Mutating a minibinder against a CinA family protein

The target is a bacterial CinA family protein: MENTLGRLLIQKSLTIAVAESCTGGLIGHMITSVPGSSGYFMGGIISYSNQAKCGLLGVLPDTLRQYGAVSSKTAEEMAKGVREKFNTNIGVSVTGIAGPDGGSIEKPVGTVFMGIAADDKLLSLKYLFKGTREQVKQQAAEAAIENIRRYLNGDTFIPGI

The starting minibinder: QKETPDERYQRALDRAEERYDAQVREAKEQSGNPKEAIKILFERQQKMYELIYKQYEAAVAAQ

Modelled complex:
């Protein structure tokens, strides 16, 4: 998956940066496992607090107040912010509730939003992953990498929920 | 002029999320015990996401 993404990014001469929250750096870890990934992966920000989301990625305080850190709007602003910060073609974000705590009835544990910022497009996707904290983190990171690949290929995104 | 399937999918998701947020907020305001109402709303929202995805899949297939 990350090898295939790397080939596409090279073929298309595109660069990428990531903004992580609940995944804790796992997306960057998986991307950098591919030799030569420094040619297209410019870096990332682990915005694990609301202060980091605002200060490093430019997420609006009003967005966090109105929609929360785990929301489509926050994911979009994170993706846009990291793309701008690293001056890349693509910015990708993940924010969610890995658990075991932190969920609600309306946003249970496993709720994850992803943002993709590219060209004139700003997209967000919603998922509800099942499993332990580590399984949610792993699924979210894998889905982020695969959705970038699908975006670049013109394929449908991974089915949500 | 042409809205892509990805753009339609995104717009449908945005509308569904906005409606869901409003419904959850209303349920909390109308009831001292909104838990069961919110659970029903959540379940309906999951089915709505499935429908939106099927429409997206069909739109991509049709080009």
């Amino acid at each position: 998956m990350e090898n295939t993404l790397g080939r596409l990014l090279i073929q298309k001469s595109l660069t990428i940066a990531v903004a992580e929250s609940c995944t804790g750096g796992l997306i960057g870890h998986m991307i950098t496992s591919v030799p030569g990934s420094s040619g297209y992966f410019m870096g990332g920000i682990i915005s694990y607090s609301n202060q980091a989301k605002c200060g490093l990625l430019g997420v609006l305080p009003d967005t966090l107040r109105q929609y929360g850190a785990v929301s489509s709007k926050t994911a979009e602003e994170m993706a846009k912010g990291v793309r701008e910060k690293f001056n890349t073609n693509i910015g990708v974000s993940v924010t969610g509730i890995a658990g075991p705590d932190g969920g609600s009835i309306e946003k249970p544990v496993g709720t994850v939003f992803m943002g993709i910022a590219a060209d004139d497009k700003l997209l967000s996707l919603k998922y509800l992953f099942k499993g332990t904290r580590e399984q949610v983190k792993q699924q979210a990171a894998e889905a982020a990498i695969e959705n970038i690949r699908r975006y670049l290929n013109g394929d449908t995104f991974i089915p949500g929920i | 002029q042409k809205e892509t399937p990805d753009e339609r999918y995104q717009r449908a998701l945005d509308r569904a999320e906005e409606r869901y947020d409003a419904q959850v907020r209303e349920a909390k305001e109308q009831s001292g015990n909104p838990k069961e109402a919110i659970k029903i709303l959540f379940e309906r929202q999951q089915k709505m996401y499935e429908l939106i995805y099927k429409q997206y899949e069909a739109a991509v297939a049709a080009q």

All structures and binding effects here are computed, and none has been tested by experiment.

The starting design is the first reference. Its Glu7 grazes target Lys121, and its Asp21 grazes target Tyr67. What would you expect E7A+D21E to do to binding?

Prediction: Probably weaken it greatly. Binder Ala7 has no lasting contact, Glu21 only brushes target Ser72 and Phe113, and the binder's second helix loses contacts with target Thr156 and Ile161. Neither mutation can be blamed separately.

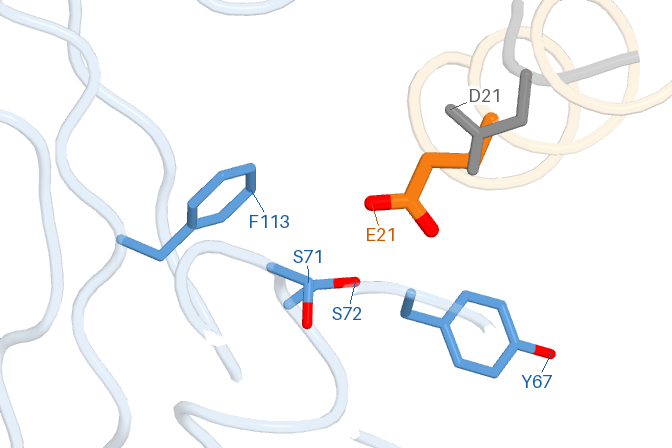
D21E near target Tyr67, Ser72 and Phe113, with the old side chain gray, the new one orange and target residues blue. The close-ups each come from a single predicted structure, whose polar contacts are dashed; the discussion ignores those that don't recur across predictions.

Arg19, on the binder's first helix, makes no lasting target contact. Is R19K worth pursuing?

Prediction: Yes, it should bind better, and it becomes the reference. Lys19 also stays off the target. Binder Glu17 now lies against target Lys126, while binder Tyr49 loses its hydrogen bond to that lysine. These indirect changes do not clearly explain the gain.

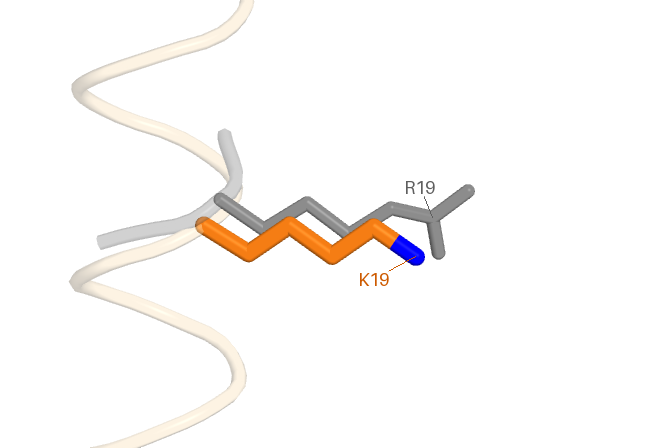
R19K, with no target residue near enough to draw.

Binder Asp14, on the first helix, sits near the likewise negative target Glu76. Would a D14N variant lose grip?

Prediction: No, its grip should tighten, and D14N joins R19K in the reference. Asn14 lightly contacts target Glu76 and Ser124. Binder Phe42 trades target Glu106 for Ile161, and binder Gln45 gains a hydrogen bond to target Lys126. A neutral amide of similar size probably relieves charge repulsion.

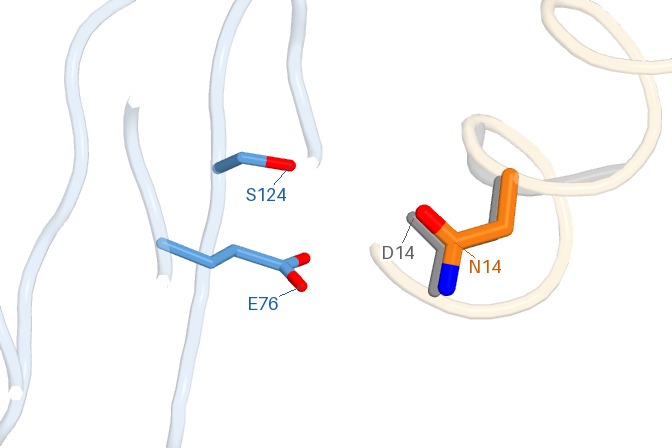
D14N beside target Glu76 and Ser124.

Binder Glu57, on the second helix, just reaches target Thr156. Does E57Q leave binding unchanged?

Prediction: Yes, about unchanged, so the reference stays. Gln57 makes the same marginal contact, and binder Tyr53 settles against target Thr156. The charge here seems to matter little.

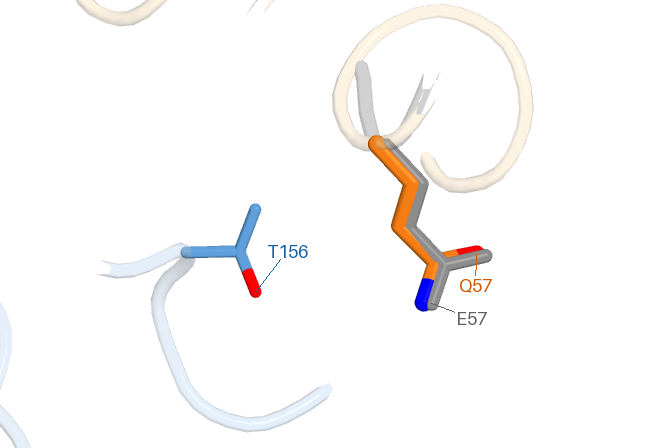
E57Q beside target Thr156.

Binder Phe42, on the second helix, rests against target Pro108, Leu128 and Ile161, while binder Glu57 skims target Thr156. What would you expect from F42W+E57Q?

Prediction: Probably much weaker binding. The binder can no longer be placed reliably on the target. Since E57Q alone is neutral, the likely cause is tryptophan, whose larger ring may not fit this nonpolar patch.

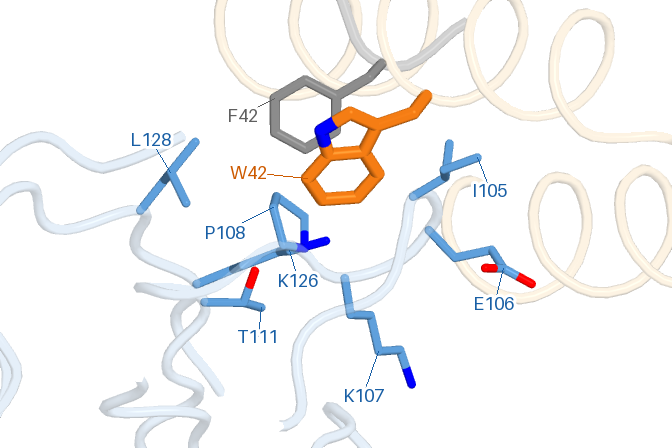
F42W among target residues including Glu106, Pro108 and Leu128.

Binder Gln46, a turn along from Phe42, lightly touches target Leu128 and Ile161. Is Q46N worth pursuing?

Prediction: No, it should bind worse. Asn46 lies against target Ile161, but binder Phe42 loses that residue, binder Asp6 loses target Phe157, and binder Gln45 loses its bond to target Lys126. The shorter amide may gain its contact at its neighbors' expense.

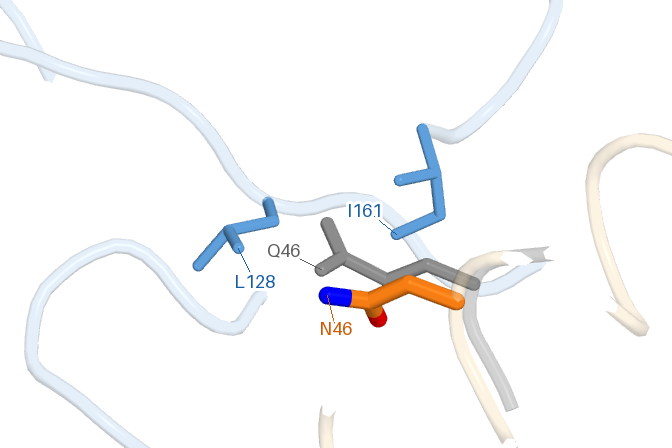
Q46N near target Leu128 and Ile161.

Binder Glu3, in the opening loop, has no regular partner on the target. Would an E3L variant lose grip?

Prediction: No, its grip should stay about the same, and the mutation is not kept. Leu3 finds no partner either, so this position probably lies outside the interface.

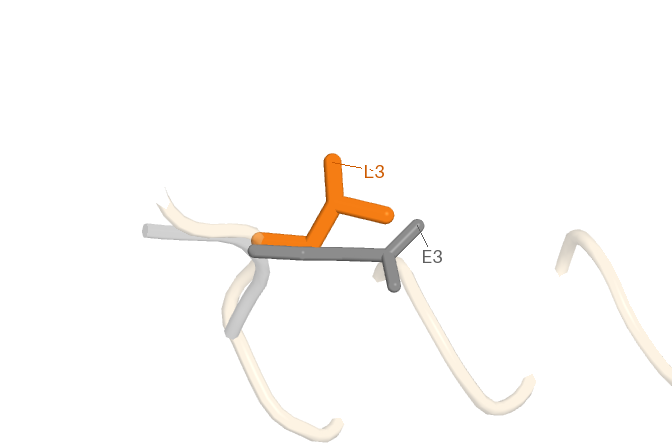
E3L, with no target residue within drawing distance.

Binder Glu17, on the first helix, lies against target Phe113 and Lys126 and forms a salt bridge with the lysine. Does E17D leave binding unchanged?

Prediction: No, binding falls sharply, and no dependable bound arrangement emerges. Aspartate keeps the charge but is one carbon shorter, which suggests that reach matters.

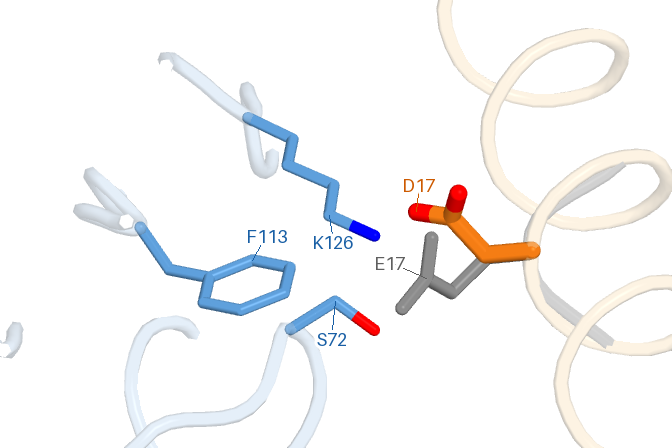
E17D laid onto the reference pose, near target Ser72, Phe113 and Lys126.

Binder Tyr53, on the second helix, rests on target Pro159 and hydrogen bonds to target Thr156 and the Phe157 backbone. What would you expect Y53F to do to binding?

Prediction: Probably weaken it greatly. Phe53 still meets the proline but lacks the hydroxyl needed for those bonds, the likely reason for the drop. Binder Asp6, Phe42 and Gln45 also lose contacts.

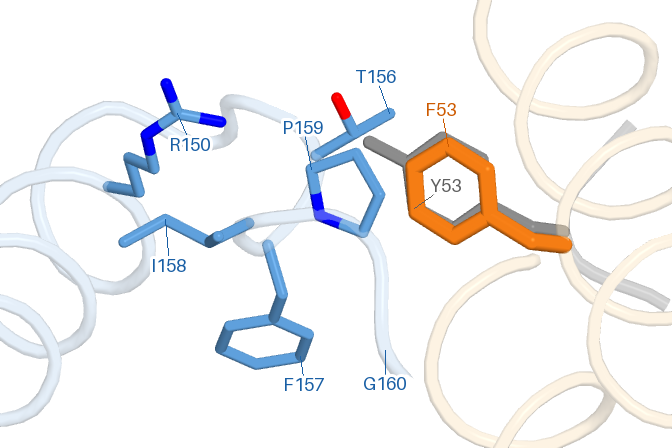
Y53F near target residues including Thr156, Phe157 and Pro159.

Binder Glu18, on the first helix, has no lasting contact, whereas binder Phe42 meets target Pro108, Leu128 and Ile161. Is E18L+F42W worth pursuing?

Prediction: No, it should bind far worse, and its placement is uncertain. Both variants containing F42W behave this way, which points to tryptophan's bulk, although E18L is not tested alone.

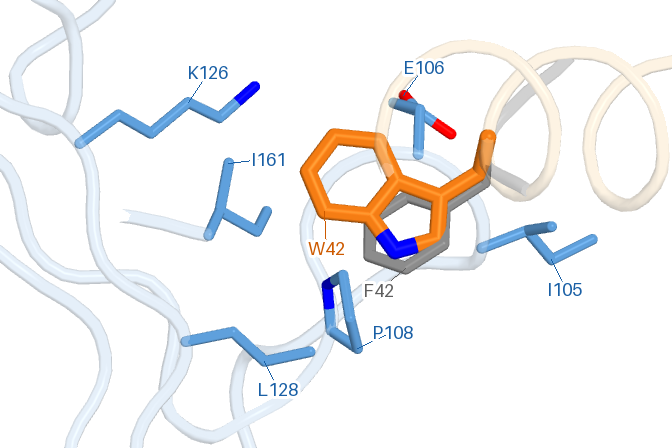
F42W laid onto the reference pose, near target Pro108, Leu128 and Ile161.

The reference still holds target Phe113 and Lys126 through its Glu17. Would an E17Y variant lose grip?

Prediction: Yes, its grip should loosen greatly. The model gives no trustworthy complex from which to read contacts. As neither a shorter acid nor a neutral ring substitutes, the position probably needs both glutamate's shape and its carboxylate.

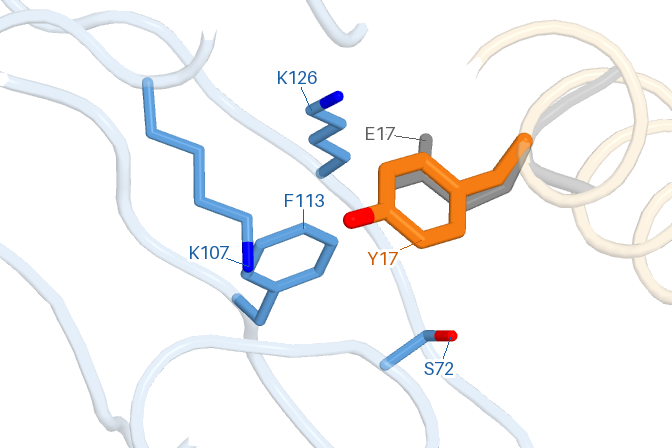
E17Y laid onto the reference pose, near target Ser72, Lys107, Phe113 and Lys126.

Binder Tyr49, on the second helix, leans on target Lys126 and Ile161. Does Y49I leave binding unchanged?

Prediction: No, binding goes down. Ile49 retains target Ile161 but loses Lys126, as does binder Gln45. A short, branched side chain probably cannot span the gap that the ring covers.

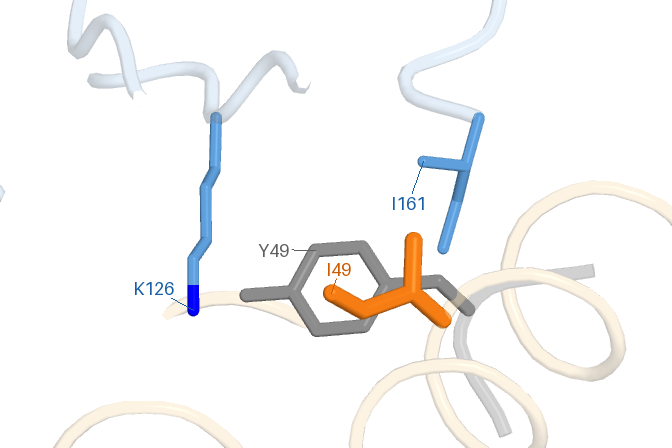
Y49I near target Lys126 and Ile161.

Binder Lys39, early in the second helix, makes only glancing contact with target Ile105. What would you expect K39A to do to binding, if anything?

Prediction: Probably weaken it greatly. Ala39 still grazes the isoleucine, so its own contacts do not explain the loss. Binder Phe42 exchanges target Leu128 and Ile161 for Glu106, and binder Asp6 leaves target Phe157, hinting at an indirect effect on how the binder sits.

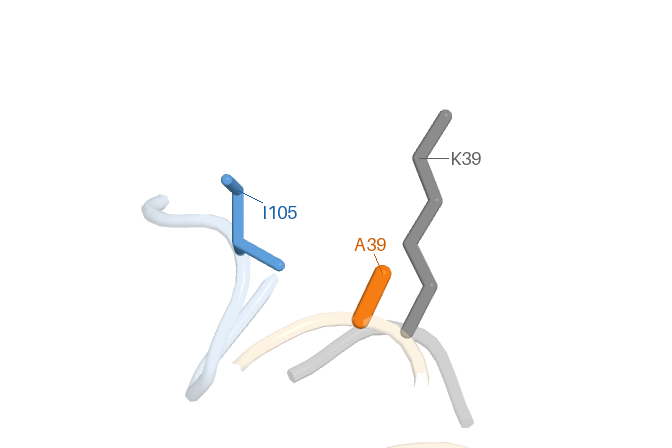
K39A beside target Ile105.

Binder Tyr53 engages target Thr156, Phe157 and Pro159, and binder Glu57 brushes the same threonine. Is Y53L+E57A worth pursuing?

Prediction: No, it should bind far worse. Leu53 moves to target Gly160 and Ile161, Ala57 has no lasting contact, and binder Asp6 and Tyr9 lose target Phe157. Losing the tyrosine's hydrogen bonds is a plausible cause, as with Y53F, though E57A may contribute.

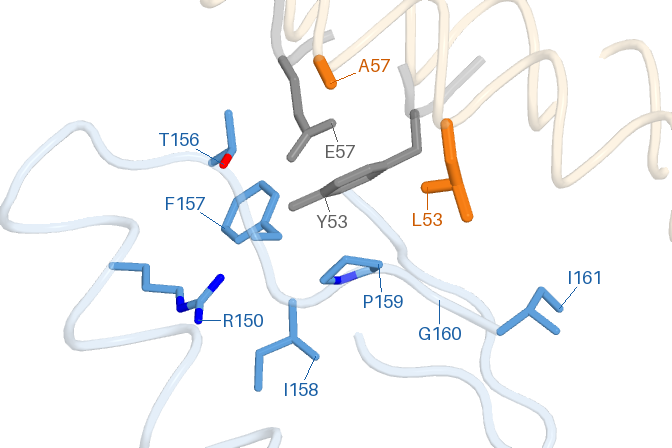
Y53L+E57A near target residues including Thr156, Phe157, Pro159, Gly160 and Ile161.

Binder Phe42 has nonpolar partners in target Pro108, Leu128 and Ile161. Would an F42Y variant lose grip?

Prediction: Yes, its grip should loosen greatly. Tyr42 contacts target Glu106 and Pro108 but gives up Leu128 and Ile161, and binder Asp6 and Gln45 lose contacts too. Like tryptophan, tyrosine adds size and a polar group, which this site seems to tolerate poorly.

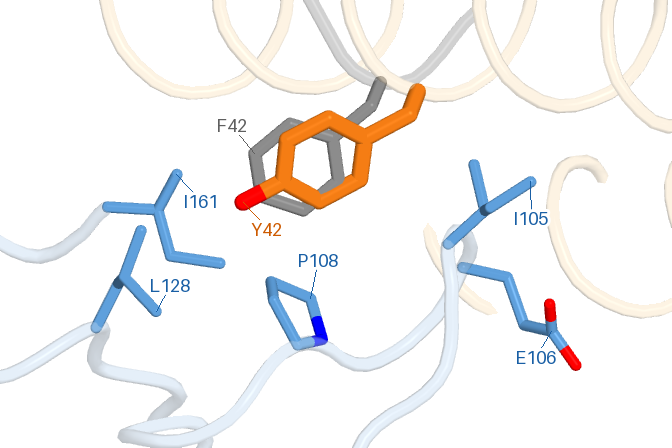
F42Y near target Glu106, Pro108, Leu128 and Ile161.

In the reference, neither Glu18 nor Asp21 on the first helix keeps contact with the target. Does E18L+D21N leave binding unchanged?

Prediction: No, binding goes up, and this variant becomes the reference. Leu18 lies against target Gln66 and Tyr67, and Asn21 hydrogen bonds to the target's Gln66 backbone. The binder shifts: its Asp6 and Tyr9 leave target Phe157 for a salt bridge to Lys121 and contact with Leu123, respectively, and its Glu17 leaves target Lys126. Added nonpolar contact and a new hydrogen bond donor may both help, but neither mutation is isolated.

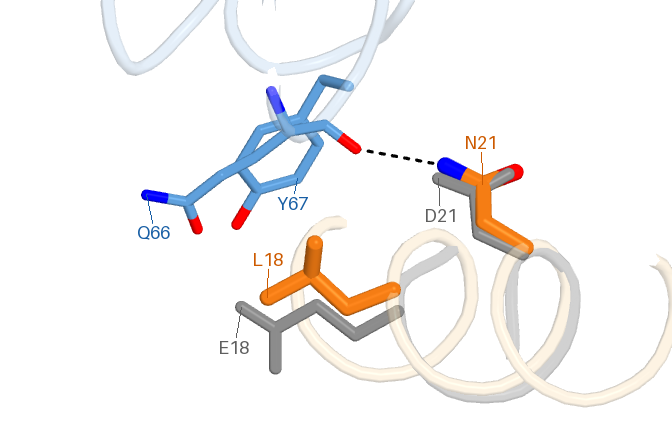
E18L+D21N beside target Gln66 and Tyr67, with the old binder laid onto the new pose.

The best design overall carries D14N+E18L+R19K+D21N and is predicted to bind far better than the start, with a confidently modeled interface: QKETPDERYQRALNRAELKYNAQVREAKEQSGNPKEAIKILFERQQKMYELIYKQYEAAVAAQ

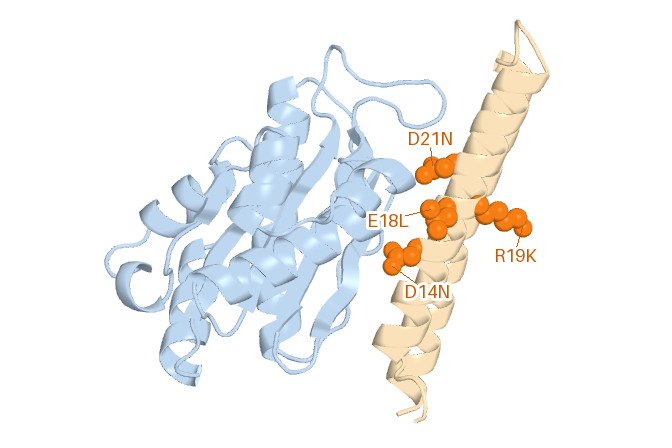
The final complex, with the target pale blue, the binder pale orange and the side chains of D14N+E18L+R19K+D21N as orange spheres.

On the binder's first helix, the predictions favor a neutral amide at position 14, which in the final model hydrogen bonds to target Ser72 and Glu76, and glutamate at 17, which now bonds to target Ser72 and lies against Tyr67 and Phe113. Leu18 and Asn21 are favored as a pair facing target Gln66 and Tyr67. Binder Asp6, Tyr9 and Gln10 engage the target strand from Lys121 to Ser124, and binder Tyr20, Lys28 and Ile38 engage target Glu106, though no variant tests these positions.

On the second helix, the predictions favor phenylalanine at 42 against target Pro108, glutamine at 46 and tyrosine at 49 within reach of target Lys126, and tyrosine at 53 bonding to the target's Phe157 backbone. Lysines at binder positions 19 and 39 are preferred for unclear reasons, while 3 and 57 tolerate the single mutations tried. The predictions argue against aspartate facing target Glu76, a shorter or aromatic residue at binder position 17, a larger or more polar ring at 42, shorter side chains at 39, 46 and 49, and removing the hydroxyl at 53.